# Single replacements in an antibody against cystatin A

The target is cystatin A: MIPGGLTDAKPATPEIQEMVNKFKTQLEEETNENYEEFEAVEYKTQVVAGINYYVKVRVGEDRYIHMKIFKPLPGQNQDLVLSGYQIDKSKNDELIGFQ

The starting antibody Fv, numbered sequentially along each chain: VH: EVQLVESGGGLVQPGGSLRLSCAASGFIFDKAYMNWVRQAPGKGLEWVGEIRPKAYGYTTHYAESVKGRFTISRDDSKNSLYLQMNSLKTEDTAVYYCARISRFPAVHRDIPPPKEPWGQGTTVTVSS VL: DIVMTQTPLSLSVTPGQPASISCKSSQSLLYYEGSSYLNWVLQKPGQSPQRLIYEASNRDSGVPDRFSGSGSGTDFTLKISRVEAEDVGVYYCMQTKGNITFGQGTKLEIK

All structures and effects on binding here are a model's predictions, and none has been measured.

1. Imagine a mutant that differs from the starting antibody, our first reference, only by heavy-chain K31Y. How would its affinity compare? Result: Lower predicted affinity. In CDR-H1, K31 rests against target E28 and E29 and forms a salt bridge with E28. The tyrosine mutant cannot be placed on the target with confidence, so its contacts are unknown, but losing a positive charge beside these glutamates is a plausible cost.

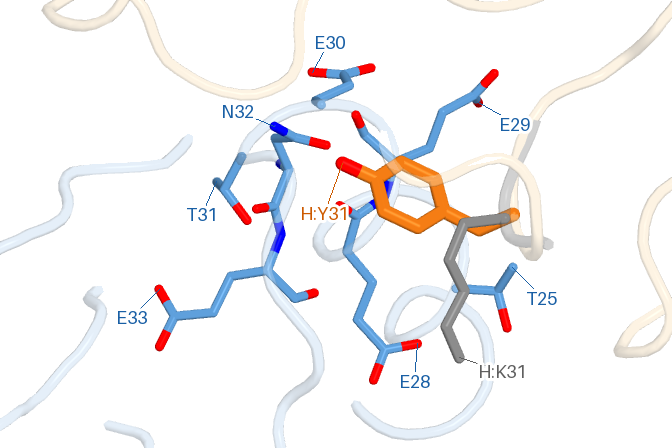
Heavy-chain K31Y laid onto the earlier design's pose near target E28 and E29, with the old side chain gray, the new one orange and target residues blue. Here and below, any dashes link polar atoms that lie close in one sampled model; the discussion ignores those that don't recur across predictions.

2. Where does heavy-chain I28L land relative to the reference? Result: Above it in predicted affinity. This CDR-H1 isoleucine lies against target N32 and E33, and its backbone hydrogen-bonds to N32. Leucine keeps all of that and also reaches target N34. The side chains are the same size, so branching farther from the backbone probably just fits this target loop better. I28L is carried forward in the new reference.

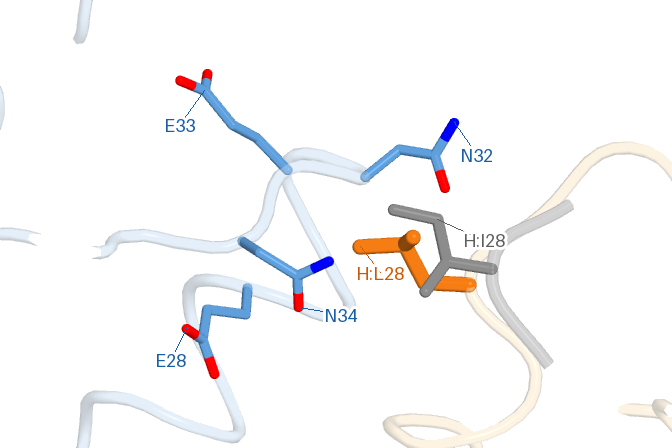
Heavy-chain I28L beside target N32, E33 and N34.

3. Is binding worse or better with heavy-chain D110G? Result: Predicted to be worse. D110, in CDR-H3, pairs its backbone with that of target Y85, leans on Q86 and hydrogen-bonds to the backbone of I87. Glycine holds no lasting contact, and the backbone bond from heavy-chain H108 to target S83 goes too. Its flexibility may unsettle a stretch that needs to lie along the target's strand.

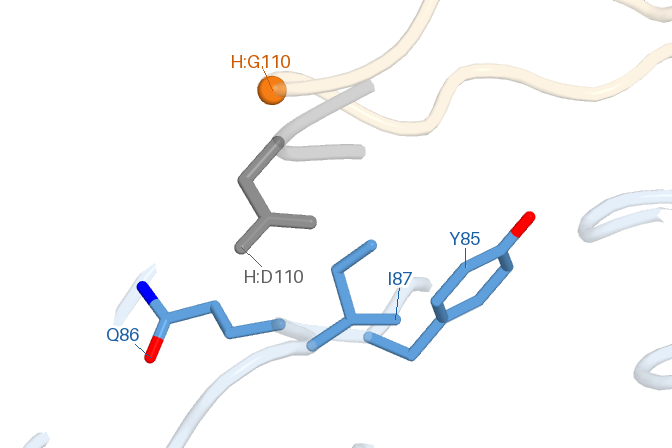
Heavy-chain D110G with target Y85, Q86 and I87.

4. Does heavy-chain R109Y make the antibody less sticky toward the target? Result: Yes, less sticky in the model. R109 in CDR-H3 forms a salt bridge with target E30 and sits against Y85. Tyrosine still meets Y85 and adds target F98 and Q99, but loses the bridge. Heavy-chain H108 and D110 also lose backbone bonds to target S83 and Y85, respectively, and heavy-chain L28 leaves target N34. The added contacts apparently cannot repay these losses.

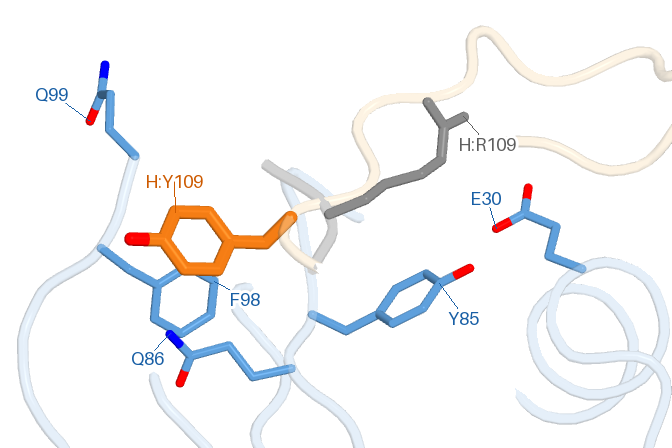
Heavy-chain R109Y among target E30, Y85, F98 and Q99.

5. How does heavy-chain F27N compare with the reference in affinity? Result: It is predicted to fall short. Either residue only grazes target N32, but hydrogen bonds disappear elsewhere: heavy-chain L28 to target N32, heavy-chain R100 to target E29, and heavy-chain D110 to target Y85. The phenylalanine may support the shape of CDR-H1 in a way that a small polar residue cannot.

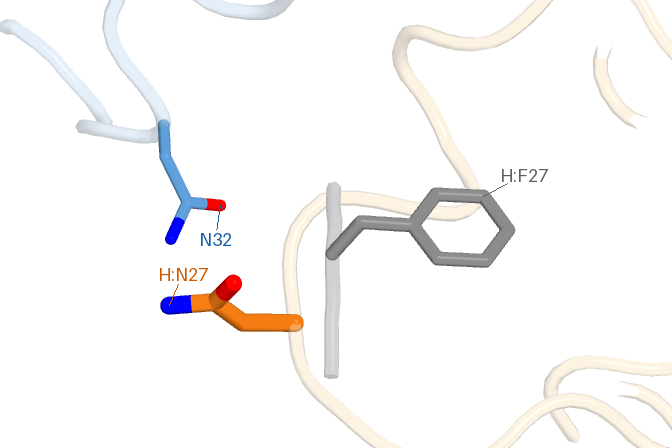
Heavy-chain F27N near target N32, with the old binder laid onto the new pose.

6. Would heavy-chain L28D tighten or loosen the grip on the target? Result: Loosen it greatly, the model predicts. Leucine covers target N32, E33 and N34, whereas the aspartate mutant has no reliable modelled placement. A likely explanation is that it gives up nonpolar packing while bringing a negative charge close to target E33.

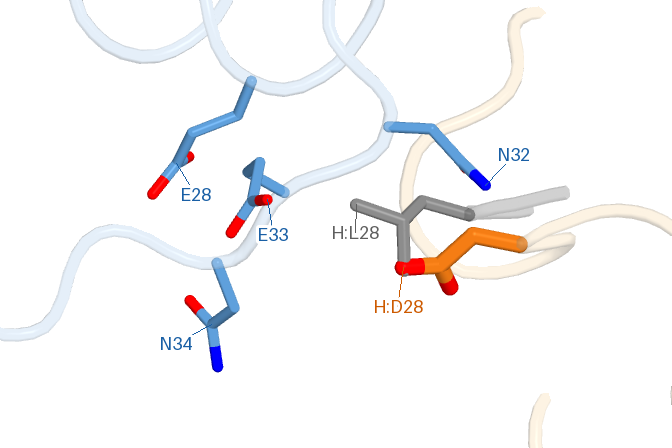
Heavy-chain L28D with target E28, N32, E33 and N34.

7. Suppose the only replacement is heavy-chain P105I. What happens to affinity? Result: It is predicted to rise. The CDR-H3 proline makes no consistent contact. Isoleucine merely brushes target Q26 and E30, while neighbouring heavy-chain A106 now meets target Y85. With so little direct contact, the gain may come from releasing proline's constraint on the backbone. P105I joins I28L in the reference.

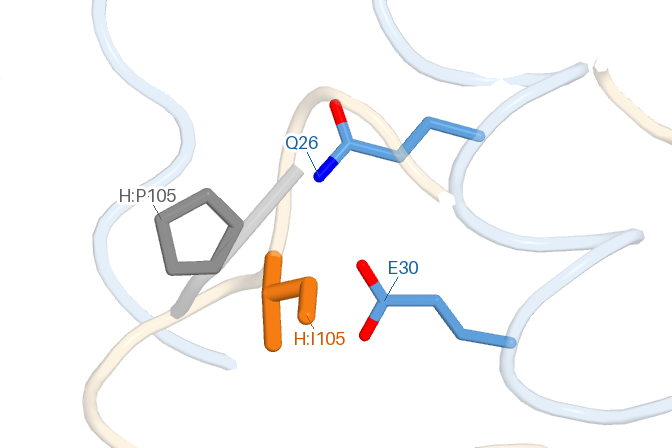
Heavy-chain P105I beside target Q26 and E30.

8. Where does heavy-chain I111L rank against the reference? Result: Below it in predicted affinity. I111 in CDR-H3 nestles among target T31, Y85 and I87, where a helix meets a strand. Leucine keeps T31 and I87 but loses Y85. Since both residues are hydrophobic, shape seems to decide the fit.

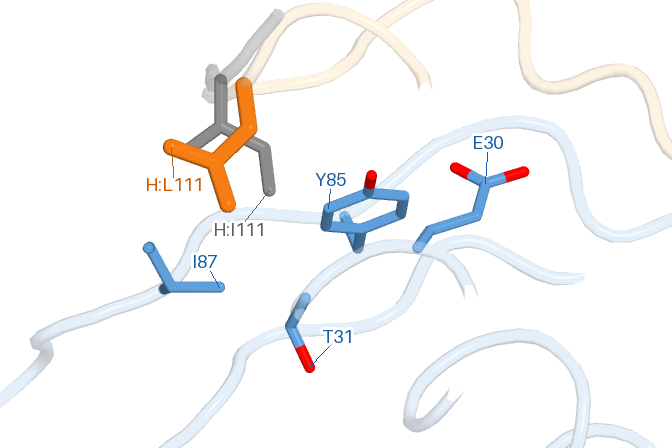
Heavy-chain I111L among target T31, Y85 and I87.

9. Is binding to the target weaker or stronger with heavy-chain Y56L? Result: Weaker, as modelled. The CDR-H2 tyrosine rests on T25 in the target's helix, and leucine finds no stable contact. It probably lacks the reach and broad face of the aromatic ring.

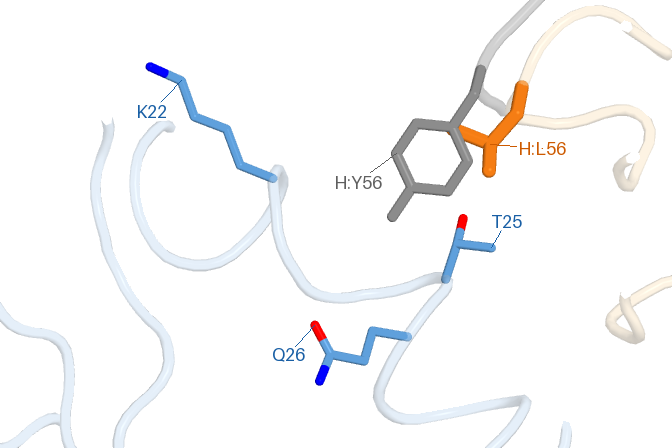
Heavy-chain Y56L near target K22, T25 and Q26.

10. With heavy-chain L28N, does the antibody become less sticky? Result: Yes, it is expected to. Asparagine keeps the packing and hydrogen bond at target N32 and adds a hydrogen bond to the backbone of E33. However, the packing against E33 and N34 is gone, as is that of heavy-chain K31 against target T25. Nonpolar coverage appears to be worth more here than an extra polar bond, which must compete with water.

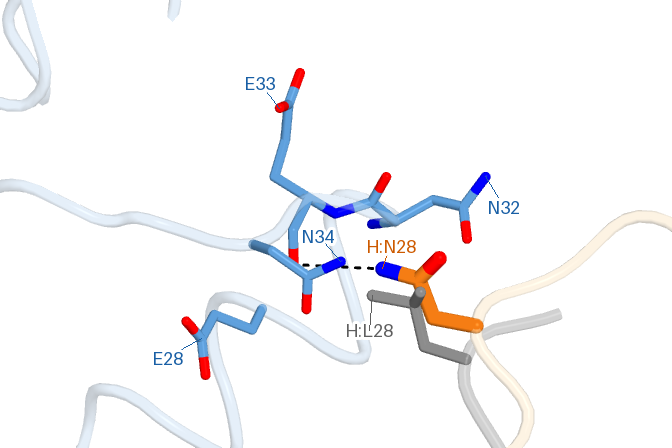
Heavy-chain L28N beside target N32, E33 and N34.

11. How does the affinity of heavy-chain D110H measure up? Result: It falls short of the reference in the prediction. Histidine preserves the bonds to target Y85 and I87 and the contact with Q86, and it also presses against I87. Meanwhile, light-chain Y32 loses contact with target S83. These small shifts do not clearly explain the decline.

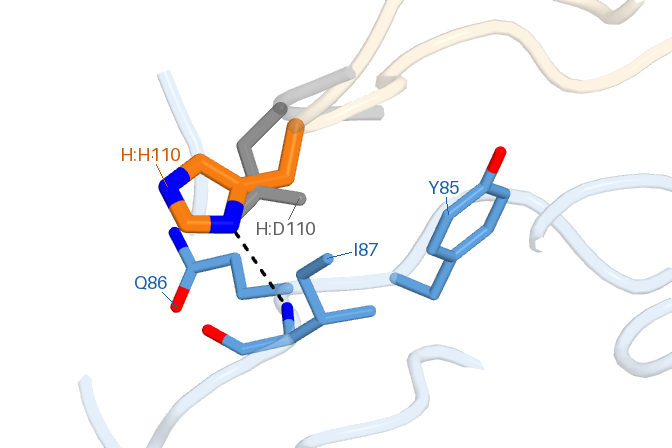
Heavy-chain D110H with target Y85, Q86 and I87.

12. Would heavy-chain R109L loosen or tighten the hold? Result: The predicted hold is much looser. Leucine still lies against target Y85 but has no charge to pair with E30. Heavy-chain V107 and H108 lose their backbone bonds to target S83, and heavy-chain A106 leaves Y85. New contacts from heavy-chain S102 to target E29 and heavy-chain V107 to target G84 evidently do not compensate.

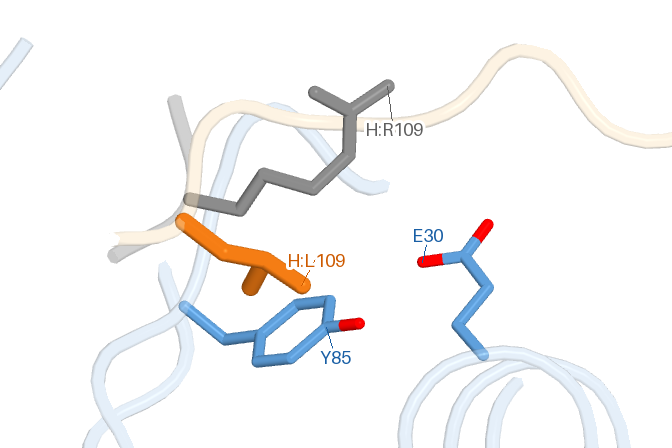
Heavy-chain R109L beside target E30 and Y85.

13. Picture the reference with just heavy-chain Y33D added. How would affinity compare? Result: Higher predicted affinity. The CDR-H1 tyrosine only skims target E29, and aspartate makes no persistent contact. The differences appear in CDR-H3: F104 gains target T25, the I105 backbone hydrogen-bonds to target Q26, and V107 settles against target S83, although A106 leaves target Y85. Removing the ring may let that loop seat better, but the contacts show no direct role for the new charge. Y33D is carried forward with I28L and P105I.

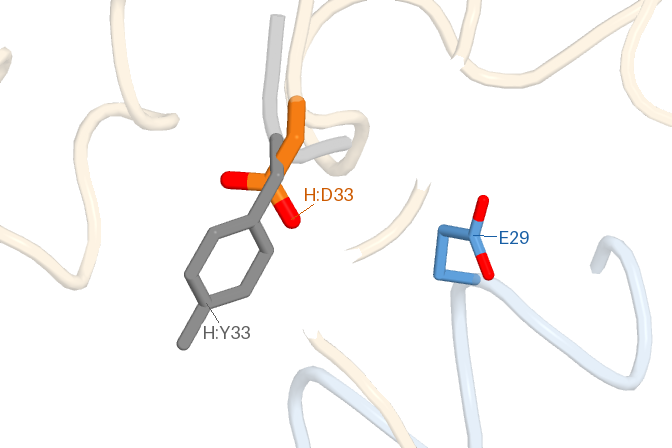
Heavy-chain Y33D near target E29.

14. Where does heavy-chain R109Y land against this updated reference? Result: Far below it in predicted affinity. Tyrosine again keeps target Y85 and forfeits the E30 salt bridge, this time without reaching F98 or Q99. Heavy-chain R100 and S102 gain contacts with target E29, but A106, V107 and D110 on the heavy chain lose links to the target's strand. This suggests that arginine also helps to position its loop.

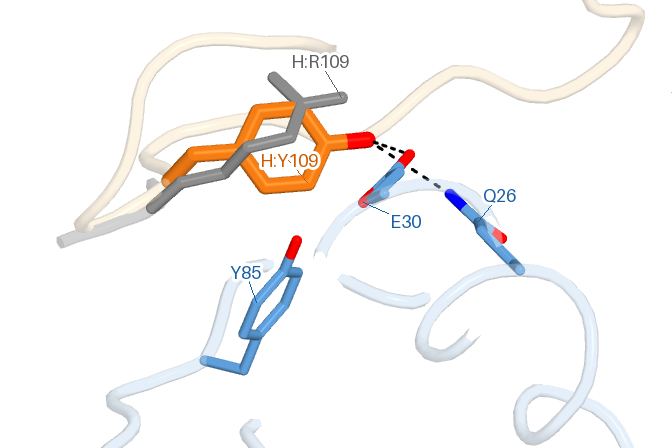
Heavy-chain R109Y with target Q26, E30 and Y85.

15. Is binding worse or better with heavy-chain I105L? Result: Much worse, by the model's estimate. The backbone hydrogen bond to target Q26 gives way to glancing contact with Q26 and L82. Heavy-chain F104 loses target T25 and E29, and heavy-chain A106 loses target L82. Removing proline is therefore probably not the whole story at this position: isoleucine's branch near the backbone may help to orient its neighbours.

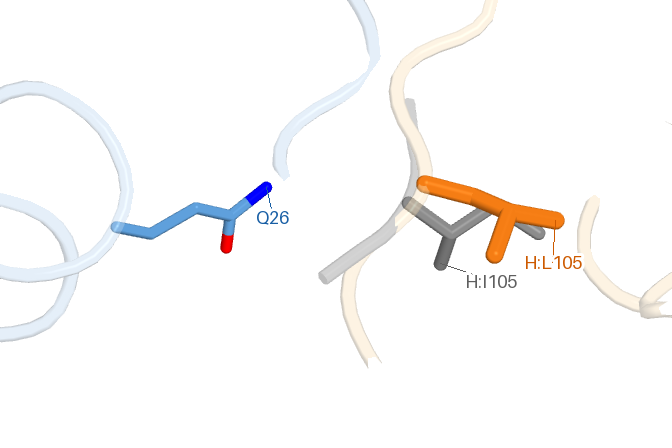
Heavy-chain I105L beside target Q26.

16. Does heavy-chain R109M leave the antibody less sticky? Result: Yes, far less in the prediction. Methionine is long and flexible like arginine and retains the contact with target Y85, but it cannot form the E30 salt bridge. Heavy-chain F104, I105 and A106 also lose their links to target T25, Q26 and L82, respectively. Length without charge seems insufficient.

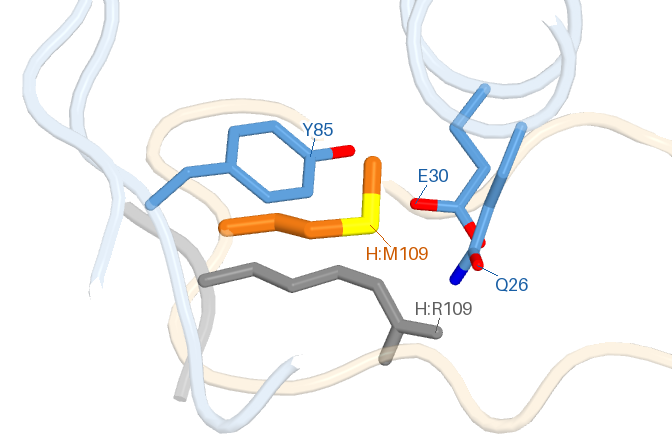
Heavy-chain R109M with target Q26, E30 and Y85.

17. Would light-chain Y31G tighten or loosen the grip? Result: It is expected to loosen it. This CDR-L1 tyrosine lies against target V81 and hydrogen-bonds to the backbone of L82, and glycine does neither. CDR-H3 contacts shift as well: F104 trades target T25 and E29 for E30 and L82, H108 gains target F98, and I105 loses its bond to target Q26. The tyrosine probably both holds the strand and steadies the antibody's position.

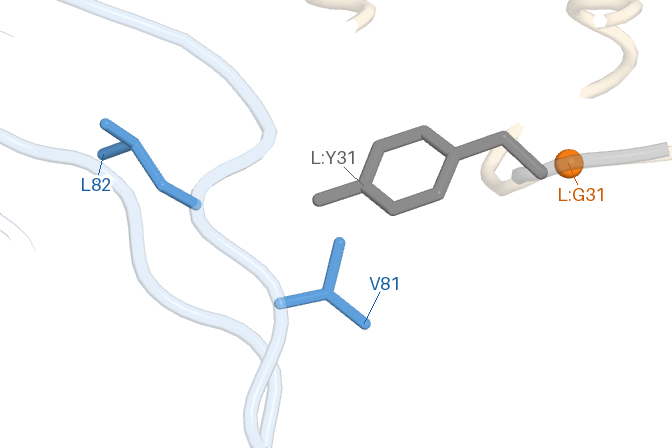
Light-chain Y31G beside target V81 and L82.

The best design carries heavy-chain I28L, Y33D and P105I, and is predicted to bind far better than the start, with a confidently modelled interface: VH: EVQLVESGGGLVQPGGSLRLSCAASGFLFDKADMNWVRQAPGKGLEWVGEIRPKAYGYTTHYAESVKGRFTISRDDSKNSLYLQMNSLKTEDTAVYYCARISRFIAVHRDIPPPKEPWGQGTTVTVSS VL: DIVMTQTPLSLSVTPGQPASISCKSSQSLLYYEGSSYLNWVLQKPGQSPQRLIYEASNRDSGVPDRFSGSGSGTDFTLKISRVEAEDVGVYYCMQTKGNITFGQGTKLEIK

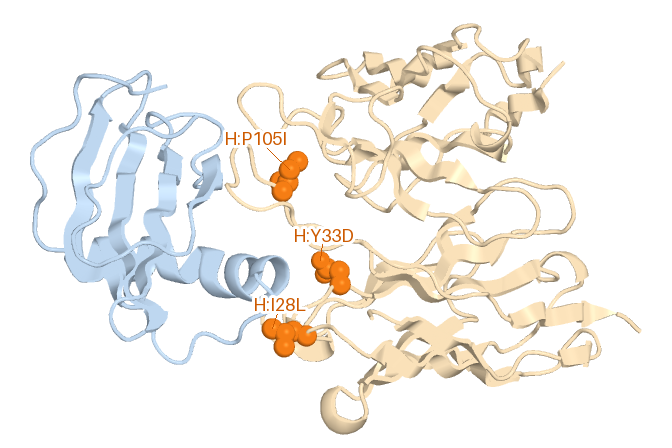
The whole final complex, with the target pale blue, the antibody pale orange and side chains that differ from the start as orange spheres.

The predictions favor a binder that holds cystatin A's acidic helix and the nearby strand together, mostly through heavy-chain CDR-H3. V107, H108 and D110 pair their backbones with target S83 and Y85, while F104 rests on the helix and R100 pairs with target E29. The clearest preference is for arginine at heavy-chain 109, which joins a salt bridge to target E30 with packing on Y85. In the same loop, aspartate is favored over glycine or histidine at 110, and isoleucine over leucine at 105 and 111.

Around that core, the heavy chain fares best in the model with leucine at 28 against the target's N32 to N34 loop, lysine at 31 beside target E28, and tyrosine at 56 on target T25. Phenylalanine at 27 and aspartate at 33 appear to help indirectly. The light chain contributes Y31 and Y32 against target V81. The predictions argue against removing the positive charges that face the helix, placing a polar or acidic residue at heavy-chain 28, trimming contact residues to glycine, or treating leucine and isoleucine as interchangeable.